Interviewer: The target is DNA polymerase III subunit delta from Synergistota, possibly just one domain: MNQETVALIESSQGWRELANAAASGRTPQSVGVTIPHVMQETFAEMYGRLVLKDDSLWKDGKHPDMINAGTLAAPPSIDECRRLQGELALHPLSSQRRLAVVWMAGKLSVEASNSLLKITEEPPEHGNILFMSEEDSLIPTIKSRIWSIHIDLPEEILKSHPMPADMMEWAKWMDSGRKPSPEILYLEMQGWVRNFVDKNDYIKASELDSLIRLMEQRRLSVPVIQDLVFALFKEEVPNEQILGNLW

The starting binder is a nanobody: EVQLVESGGGVVQPGGSLRLSCAASGFNVIVLLLYWYRQAAGIERELIASIVLFQPPEYVKSVKGRFTISRDNSENTMYLQMNSLRAEDTGLYYCAKAEEYYYDIDKVKESDIDYWGQGTLVTVSS

Modelled complex:
Amino acid sequence: MNQETVALIESSQGWRELANAAASGRTPQSVGVTIPHVMQETFAEMYGRLVLKDDSLWKDGKHPDMINAGTLAAPPSIDECRRLQGELALHPLSSQRRLAVVWMAGKLSVEASNSLLKITEEPPEHGNILFMSEEDSLIPTIKSRIWSIHIDLPEEILKSHPMPADMMEWAKWMDSGRKPSPEILYLEMQGWVRNFVDKNDYIKASELDSLIRLMEQRRLSVPVIQDLVFALFKEEVPNEQILGNLW
Amino acid sequence: EVQLVESGGGVVQPGGSLRLSCAASGFNVIVLLLYWYRQAAGIERELIASIVLFQPPEYVKSVKGRFTISRDNSENTMYLQMNSLRAEDTGLYYCAKAEEYYYDIDKVKESDIDYWGQGTLVTVSS
């Protein structure tokens, strides 16, 4: 996990509420979180470590007792929701509990959402469920059954700011002395998106926002992200040449 | 209501060390553009160090290698560790916050700073 992203999440009121509930043994089994997209993988691991209390088997944000339905890119199908329920009912493999994570829960179909009502209301004794979303758009029947938590980034980090303007600024931004994580780069670039919106350049704002989502889905390294951004915005290489090669 | 409160200034002999603190309120130090400035008598304030979320700490040449800036997110405090102090380091030290992001510390002007602390005095004398 990136320690800077962890610190951002830990500083939030929503995380403090979750951590306090866990310390007192009072965490509800069914929780929904609204959290910015770029922080979701780090949050899922942090929450999994909080619930499962088994640090020894975590690898690449995964644990044997953590069950995922859907991905950062797509909500789960009805079949994935059914599989998740069956997997959660099994006894834990290594921890004291099992955790089901429903990714992109705000984009669930009505049918997929309804299929989860029973297990959300009455999870297995050792089971926990986390509904992960960018927006508060779960259907009301699920929302009435969960503890809803918001993890907001501080407004200061979300402020509009321009991308590098000249070659010296680009060189400083690309300096590899201390490399930020991809998550931190995406947060910075979201500030560039807002700056394009402020300047009424909605085409560049939309292109950059789409690029951030695509690069995150492809799990690109920091050097690759920096090279692509430089090529597209300083060297102005056509988007279709570069983006087609990455997908 | 952004507030910055410096502390830790004092009198120290040449070659000595001192740690300054900047306690922040009204914002989170992990996410903001924070700077250290100093002012010798009769001169303009000079930017000496920066720490920001997206970049490694930067220092001006006169303090690089001797001063270290850091943050303690749990105490919401920025620090300046000053080692190998010299008489020319004597001055009033300020922590400062900007709202705009700068890629190059050499382009940051005093007029770009939005919030200042009250300052803490450092005297290096035998």
């Amino acid at each position: 996990m990136n320690q800077e992203t962890v610190a951002l999440i830990e500083s939030s009121q929503g995380w403090r509420e979750l951590a306090n509930a866990a310390a007192s043994g009072r965490t509800p089994q069914s929780v929904g979180v609204t959290i910015p997209h770029v922080m979701q993988e780090t949050f899922a691991e942090m929450y999994g470590r909080l619930v499962l209390k088994d640090d020894s088997l975590w690898k690449d944000g995964k644990h044997p007792d953590m069950i995922n339905a859907g991905t950062l890119a797509a909500p789960p199908s009805i079949d994935e929701c059914r599989r998740l329920q069956g997997e959660l009912a099994l006894h834990p493999l290594s921890s004291q509990r099992r955790l089901a994570v429903v990714w992109m829960a705000g984009k669930l179909s009505v049918e997929a959402s309804n299929s989860l009502l029973k297990i959300t209301e009455e999870p297995p004794e050792h089971g926990n469920i986390l509904f992960m979303s960018e927006e508060d758009s779960l259907i009301p029947t699920i929302k009435s059954r969960i503890w809803s938590i918001h993890i907001d980034l501080p407004e200061e980090i979300l402020k509009s700011h321009p991308m590098p303007a000249d070659m010296m600024e680009w060189a400083k931004w690309m300096d590899s002395g201390r490399k930020p994580s991809p998550e931190i780069l995406y947060l910075e670039m979201q500030g560039w998106v807002r700056n394009f919106v402020d300047k009424n350049d909605y085409i560049k704002a939309s292109e950059l926002d789409s690029l951030i989502r695509l690069m995150e889905q492809r799990r690109l390294s920091v050097p690759v992200i920096q090279d692509l951004v430089f090529a597209l915005f300083k060297e102005e290489v056509p988007n279709e040449q570069i983006l087609g090669n990455l997908w | 209501e952004v507030q910055l409160v410096e502390s830790g200034g004092g009198v120290v002999q040449p070659g000595g060390s001192l740690r300054l603190s900047c306690a922040a309120s009204g914002f989170n130090v992990i996410v903001l553009l924070l700077y250290w400035y100093r002012q010798a008598a009769g001169i303009e304030r000079e930017l000496i160090a920066s720490i920001v979320l997206f970049q490694p700490p930067e220092y001006v040449k006169s303090v690089k290698g001797r001063f270290t800036i850091s943050r303690d997110n749990s105490e919401n405090t920025m620090y300046l560790q000053m080692n190998s102090l010299r008489a020319e380091d004597t001055g009033l030290y300020y922590c400062a916050k900007a709202e705009e992001y700068y890629y190059d510390i050499d382009k940051v002007k005093e007029s770009d700073i939005d919030y200042w602390g009250q300052g803490t005095l450092v005297t290096v004398s035998s």

Where do they meet?

Designer: Numbering each chain sequentially, the nanobody's CDR loops cover the target's helix from Glu4 to Ser11 and its helices and loops from Pro154 to Trp192. All structures and binding effects here are computed, not measured.

Interviewer: What does Ile30Leu/Pro56Ala do?

Designer: Ile30 in CDR1 touches target Ala7 and Leu8, and Pro56 in CDR2 touches target Arg178. The pair is predicted to be helpful and becomes the reference, which later mutants build on and are compared with. Leu30 keeps its contacts, while Ala56 gains a backbone hydrogen bond to Arg178, plausibly because alanine has the amide hydrogen proline lacks.

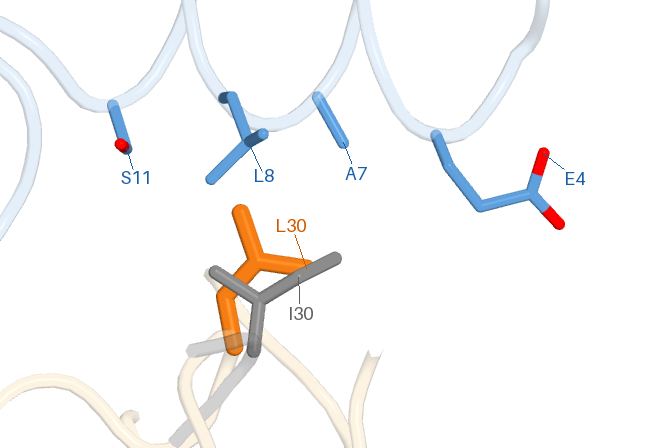
Ile30Leu, with the old side chain gray, the new one orange and target residues, including Ala7 and Leu8, blue. These views use one predicted model apiece and draw its polar contacts as dashes; the text counts only contacts that most of the models share.

Interviewer: And Leu53Gln/Phe54Leu/Tyr101Asn?

Designer: CDR2's Leu53 and Phe54 cover target Ile157, Ile184 and Leu187, while CDR3's Tyr101 hydrogen-bonds to target Glu188. This mutant scores far below the reference, with no reliable placement. Poorer hydrophobic coverage may contribute.

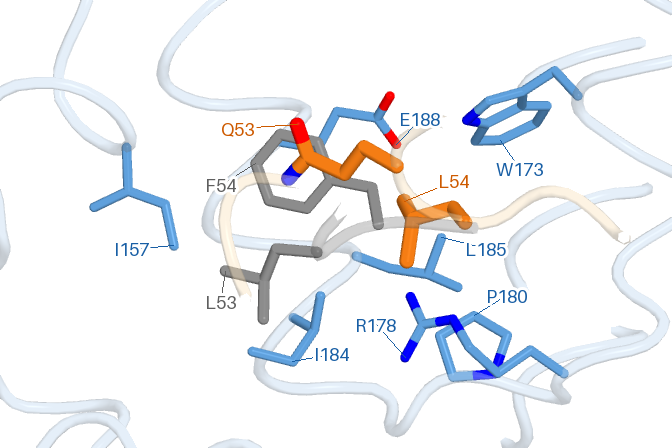
Phe54Leu/Leu53Gln near target Ile157, Ile184 and Glu188.

Interviewer: What about Val31Lys/Ala56Trp/Tyr103Asn?

Designer: Val31 touches target Pro154 and Ile157, and Ala56 bonds to target Arg178. CDR3's Tyr103 lies against target Met163, Pro164 and Trp173, hydrogen-bonding to Trp192 and the Pro162 backbone. The predicted effect is strongly negative and the pose uncertain. Asparagine is probably too short to replace tyrosine, though any edit could contribute.

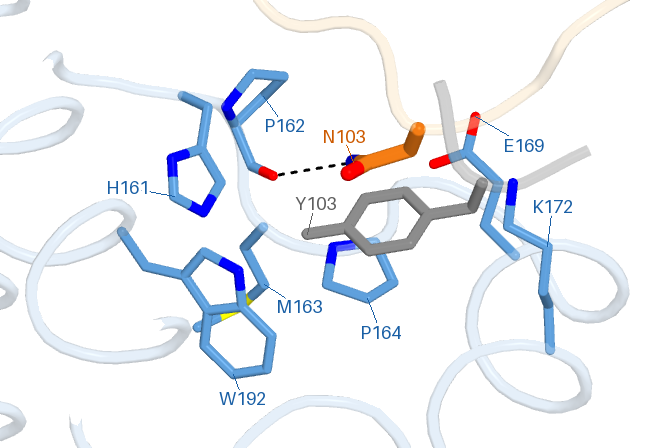
Tyr103Asn near target Pro162, Pro164 and Trp192.

Interviewer: Leu53Trp/Tyr103Val/Asp104Ser?

Designer: Besides hydrophobic Leu53 and that tyrosine, this replaces Asp104, which pairs with target Lys172. It is predicted to weaken binding greatly. No dependable pose emerges, so crowding by tryptophan and lost CDR3 bonds are only possibilities.

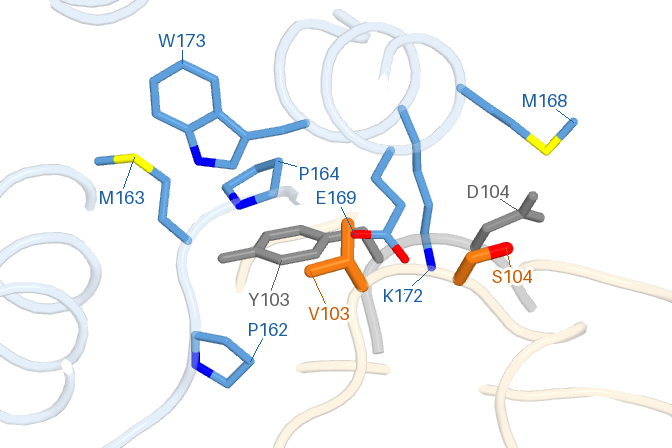
Tyr103Val/Asp104Ser near target Pro164, Lys172 and Trp173.

Interviewer: How does Lys97Tyr/Tyr101Lys/Lys107Glu fare?

Designer: These CDR3 residues meet target acids: Lys97 meets Glu156, Tyr101 meets Glu188, and Lys107 meets Asp166 and Glu169. The mutant scores below the reference. Lys101 gains a salt bridge to Glu188, but both original lysines' bridges disappear, and Glu107 probably repels Glu169.

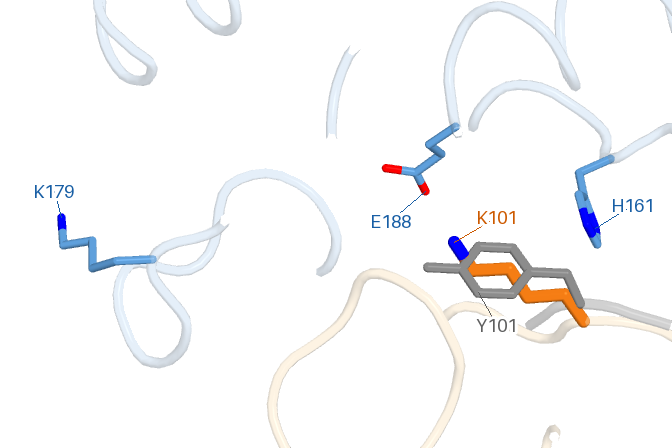
Tyr101Lys near target His161 and Glu188.

Interviewer: And Leu33Tyr/Leu53Ile/Glu99Ser?

Designer: Leu33 in CDR1 has no consistent partner, Leu53 covers the hydrophobic patch, and Glu99 pairs with target Lys159. The predicted effect is positive, making this the reference. Tyr33 hydrogen-bonds to the target's Glu156 backbone, and Ile53 keeps the patch covered. Ser99 makes a backbone bond to Lys159, while binder Glu100 takes over the salt bridge. The added polar contacts may explain the gain.

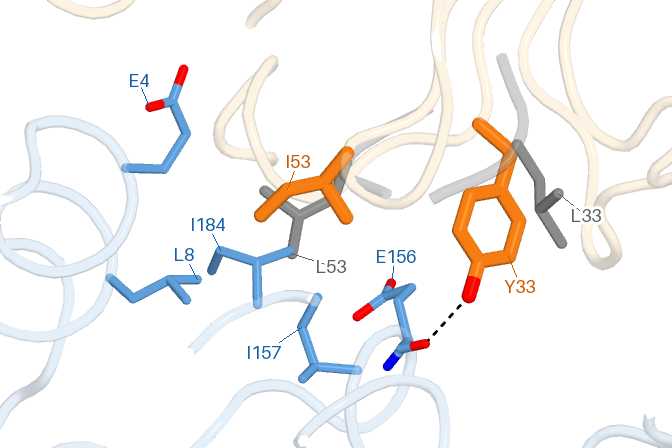
Leu53Ile/Leu33Tyr near target Glu156, Ile157 and Ile184.

Interviewer: Ser99Asp/Asp104Gly?

Designer: Ser99 has that backbone bond, and Asp104 rests against target Lys172. The pair is predicted to be harmful. Both contacts fade, and binder Glu100 loses target Lys159 and His161, suggesting that CDR3 shifts.

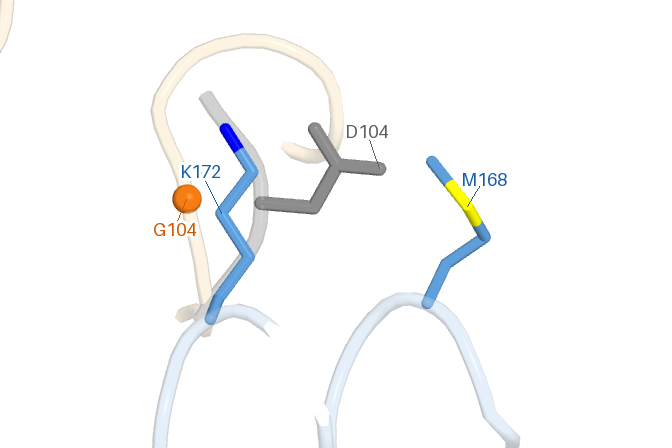
Asp104Gly near target Met168 and Lys172.

Interviewer: What happens with Leu30Val/Glu100Trp?

Designer: Leu30 lies on the target's first helix, and Glu100 engages target Lys159 and His161. This scores far below the reference and cannot be placed convincingly. Tryptophan may be too bulky, or valine too short.

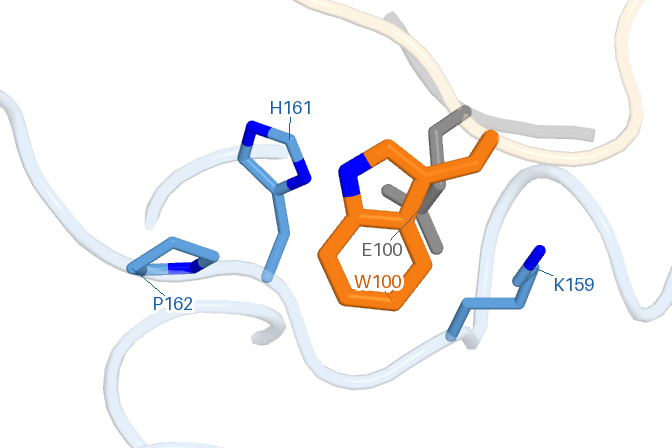
Glu100Trp, overlaid on the reference pose, near target Lys159 and His161.

Interviewer: Leu30Tyr/Tyr33His?

Designer: Leu30 touches target Glu4, Ala7 and Leu8, and Tyr33 bonds to target Glu156. The edits are predicted to be harmless, scoring about level, so the reference stays. His33 only grazes Glu156. Tyr30 loses Leu8, but binder Val31 picks it up, perhaps compensating.

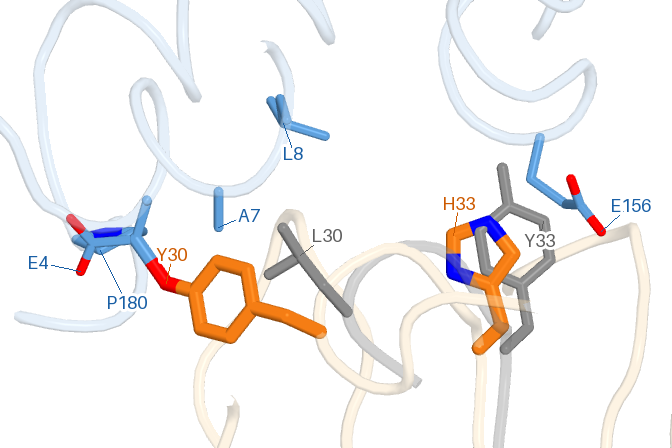
Leu30Tyr/Tyr33His near target Ala7, Leu8 and Glu156.

Interviewer: And Val31His/Tyr103Asn?

Designer: Val31 sits against target Pro154 and Ile157, while Tyr103 links target Pro162 and Trp192. Binding is predicted to weaken sharply, with no trustworthy pose. Both edits put polar groups on largely nonpolar surfaces, so either could be responsible.

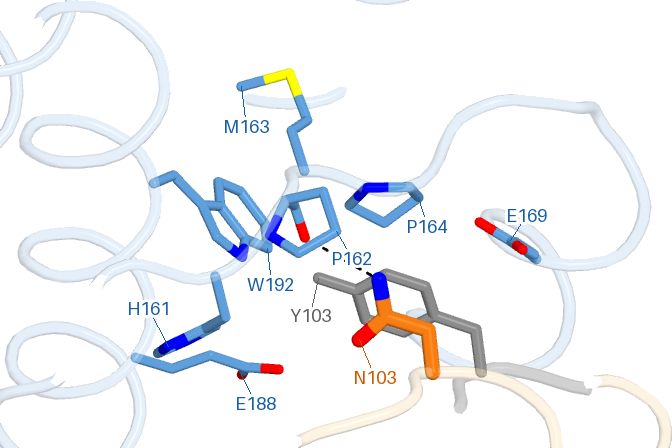
Tyr103Asn near target Pro162, Met163 and Trp192.

Interviewer: What about Ile53Leu/Gln55Arg?

Designer: Ile53 touches target Glu4, Leu8, Ile157 and Ile184, whereas Gln55 only brushes target Lys179 and Glu188. The predicted effect is negative. Arg55 gains a salt bridge to Glu188, but Leu53 retains only Ile157. Leucine covers the patch in earlier designs, so arginine may be displacing the loop.

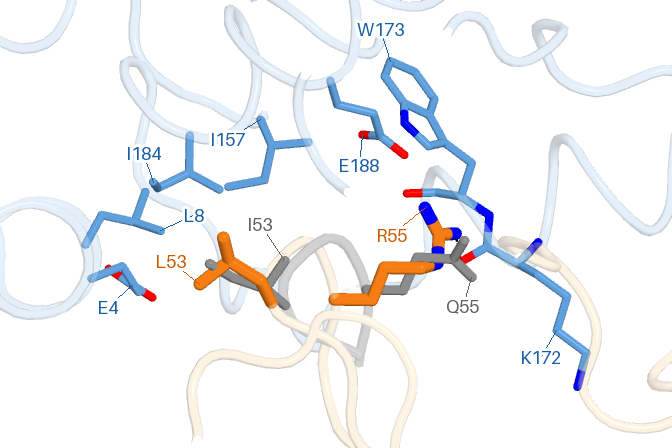
Ile53Leu/Gln55Arg near target Ile157, Trp173 and Glu188.

Interviewer: Leu30Gln/Phe54Tyr/Tyr103Leu/Lys107Ile?

Designer: Leu30, Phe54 and Tyr103 supply packing from all three loops, and Lys107 pairs with target Asp166 and Glu169. The mutant scores far below the reference. Its placement is unresolved, so contacts cannot identify a cause.

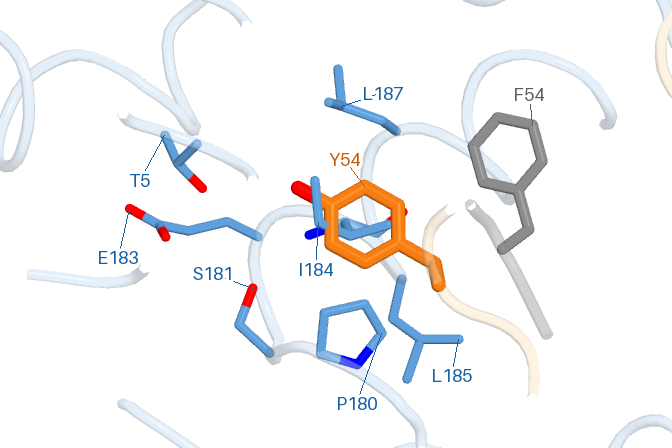
Phe54Tyr, overlaid on the reference pose, near target Ile184 and Leu187.

Interviewer: How about Pro57Asp/Tyr103Leu?

Designer: Pro57 in CDR2 has no lasting contact, while Tyr103 both packs and hydrogen-bonds. This is predicted to be very harmful. Leu103 still touches target Pro164 and Trp173 but loses the bonds to Pro162 and Trp192. Hydrophobicity alone seems insufficient, although Asp57, still unpartnered, could also unsettle CDR2.

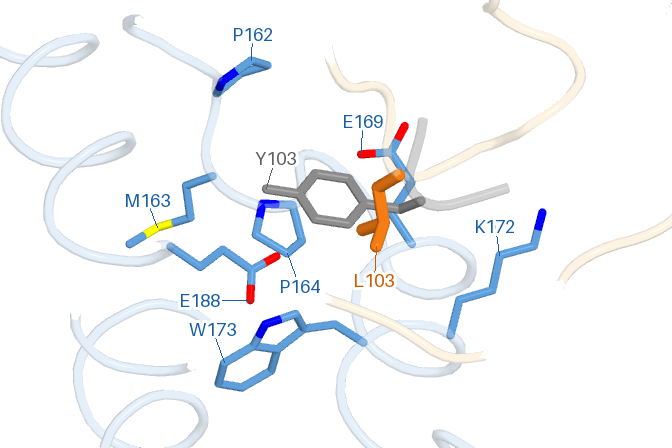
Tyr103Leu near target Pro162, Pro164 and Trp173.

Interviewer: Tyr33Phe/Tyr103Arg?

Designer: Tyr33 bonds to target Glu156, and Tyr103 to target Pro162 and Trp192. The mutant scores below the reference. Phe33 trades its bond for packing, while Arg103 loses most of tyrosine's contacts and pairs with target Glu188. These gains may compensate in part.

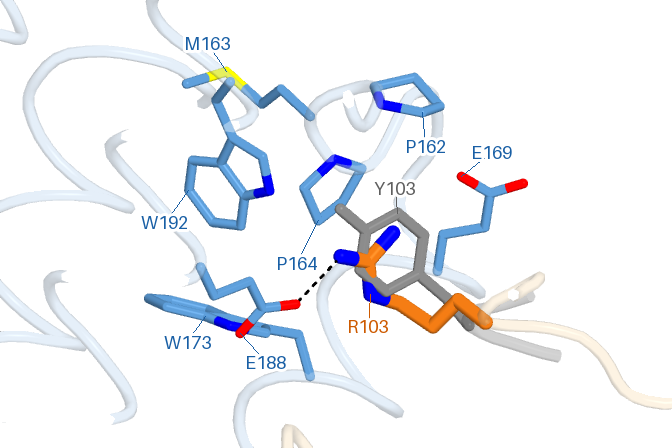
Tyr103Arg near target Pro164, Glu188 and Trp192.

Interviewer: And Asn28Asp/Leu32Ser/Glu100Lys/Glu110Leu?

Designer: Asn28 grazes target Ser11, Leu32 and Glu110 lack regular partners, and Glu100 engages target Lys159 and His161. The combination is predicted to strengthen binding and becomes the reference. The new residues touch little or nothing. Binder Phe54 gains His161, but the bonds from binder positions 33, 99 and 100 vanish, so the contacts do not explain the improvement.

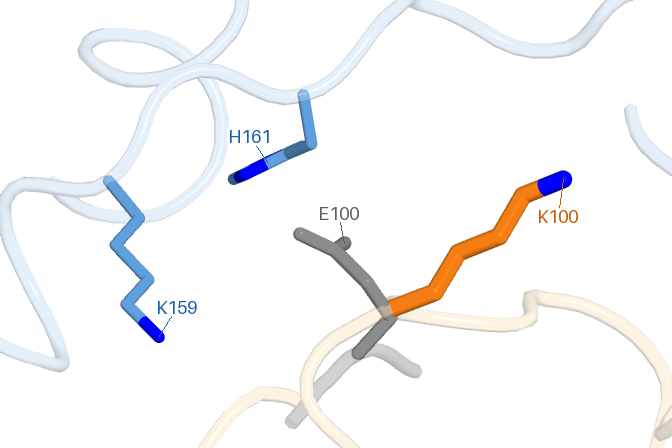
Glu100Lys near target Lys159 and His161.

Interviewer: Phe27Tyr/Ser32Thr/Phe54Asn?

Designer: Phe27 and Ser32 in CDR1 are peripheral, whereas Phe54 contacts target Ile157, His161, Leu187 and Glu188. The predicted effect is strongly negative. Tyr27 and Thr32 merely skim target Glu156. Asn54 hydrogen-bonds to target Glu188 and the Ile184 backbone, probably a poor exchange for burying an aromatic ring.

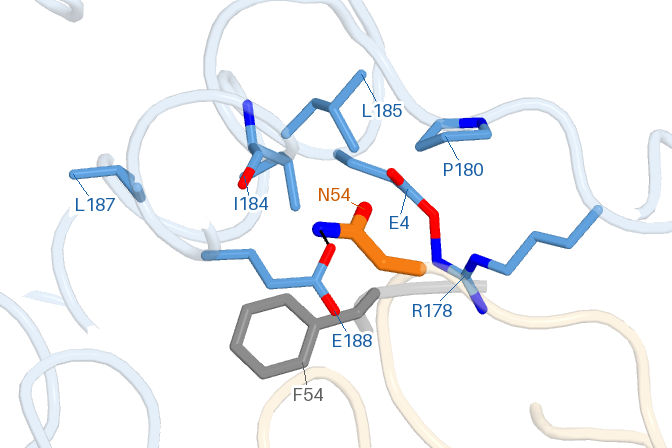
Phe54Asn near target Ile184, Leu187 and Glu188.

Interviewer: What about Phe54His/Ala56Trp/Tyr103Asn?

Designer: Phe54 covers the hydrophobic patch, Ala56 bonds to target Arg178, and Tyr103 lies against target Trp173. This scores far below the reference, without a credible pose. Replacing both well-packed rings is a likely cause, and tryptophan may add crowding.

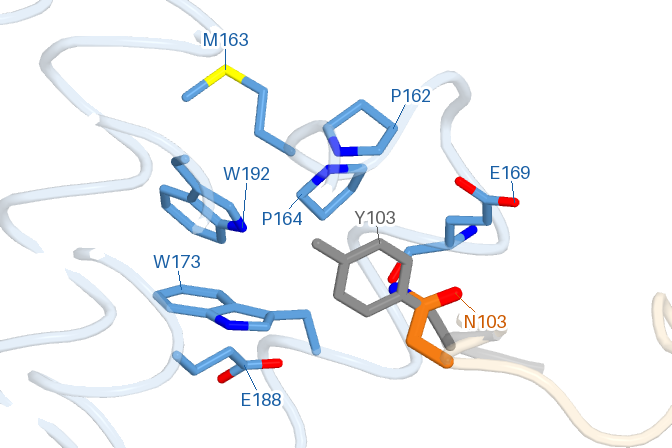
Tyr103Asn, overlaid on the reference pose, near target Trp173 and Trp192.

Interviewer: Which design is best overall?

Designer: The one carrying Ile30Leu/Pro56Ala, Leu33Tyr/Leu53Ile/Glu99Ser and Asn28Asp/Leu32Ser/Glu100Lys/Glu110Leu. It scores far above the start, with a confidently predicted interface: EVQLVESGGGVVQPGGSLRLSCAASGFDVLVSYLYWYRQAAGIERELIASIVIFQAPEYVKSVKGRFTISRDNSENTMYLQMNSLRAEDTGLYYCAKASKYYYDIDKVKLSDIDYWGQGTLVTVSS

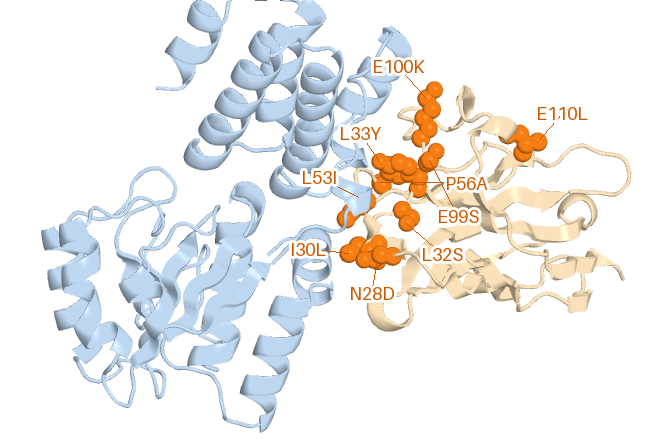
The final complex, with the target pale blue, the binder pale orange and side chains that differ from the start as orange spheres.

Interviewer: What does this target want from a binder?

Designer: The edits come in groups, so individual preferences are inferred. The predictions favor two aromatic anchors: Tyr103, with its ring against target Pro164 and Trp173 and its hydrogen bonds to Pro162 and Trp192, and Phe54, against target Ile157 and Leu187. Around them, they favor aliphatic side chains at binder positions 30, 31 and 53, although 30 also tolerates tyrosine, and a small residue at 56 whose backbone can bond to target Arg178.

They also favor matching the target's polar groups: binder Lys97 with Glu156, Tyr101 with Glu188, Lys107 with Asp166 and Glu169, and Glu58 and Asp104 with Lys172. They argue against replacing either anchor, putting an acid at 107, or giving up hydrophobic packing to gain a salt bridge or hydrogen bond.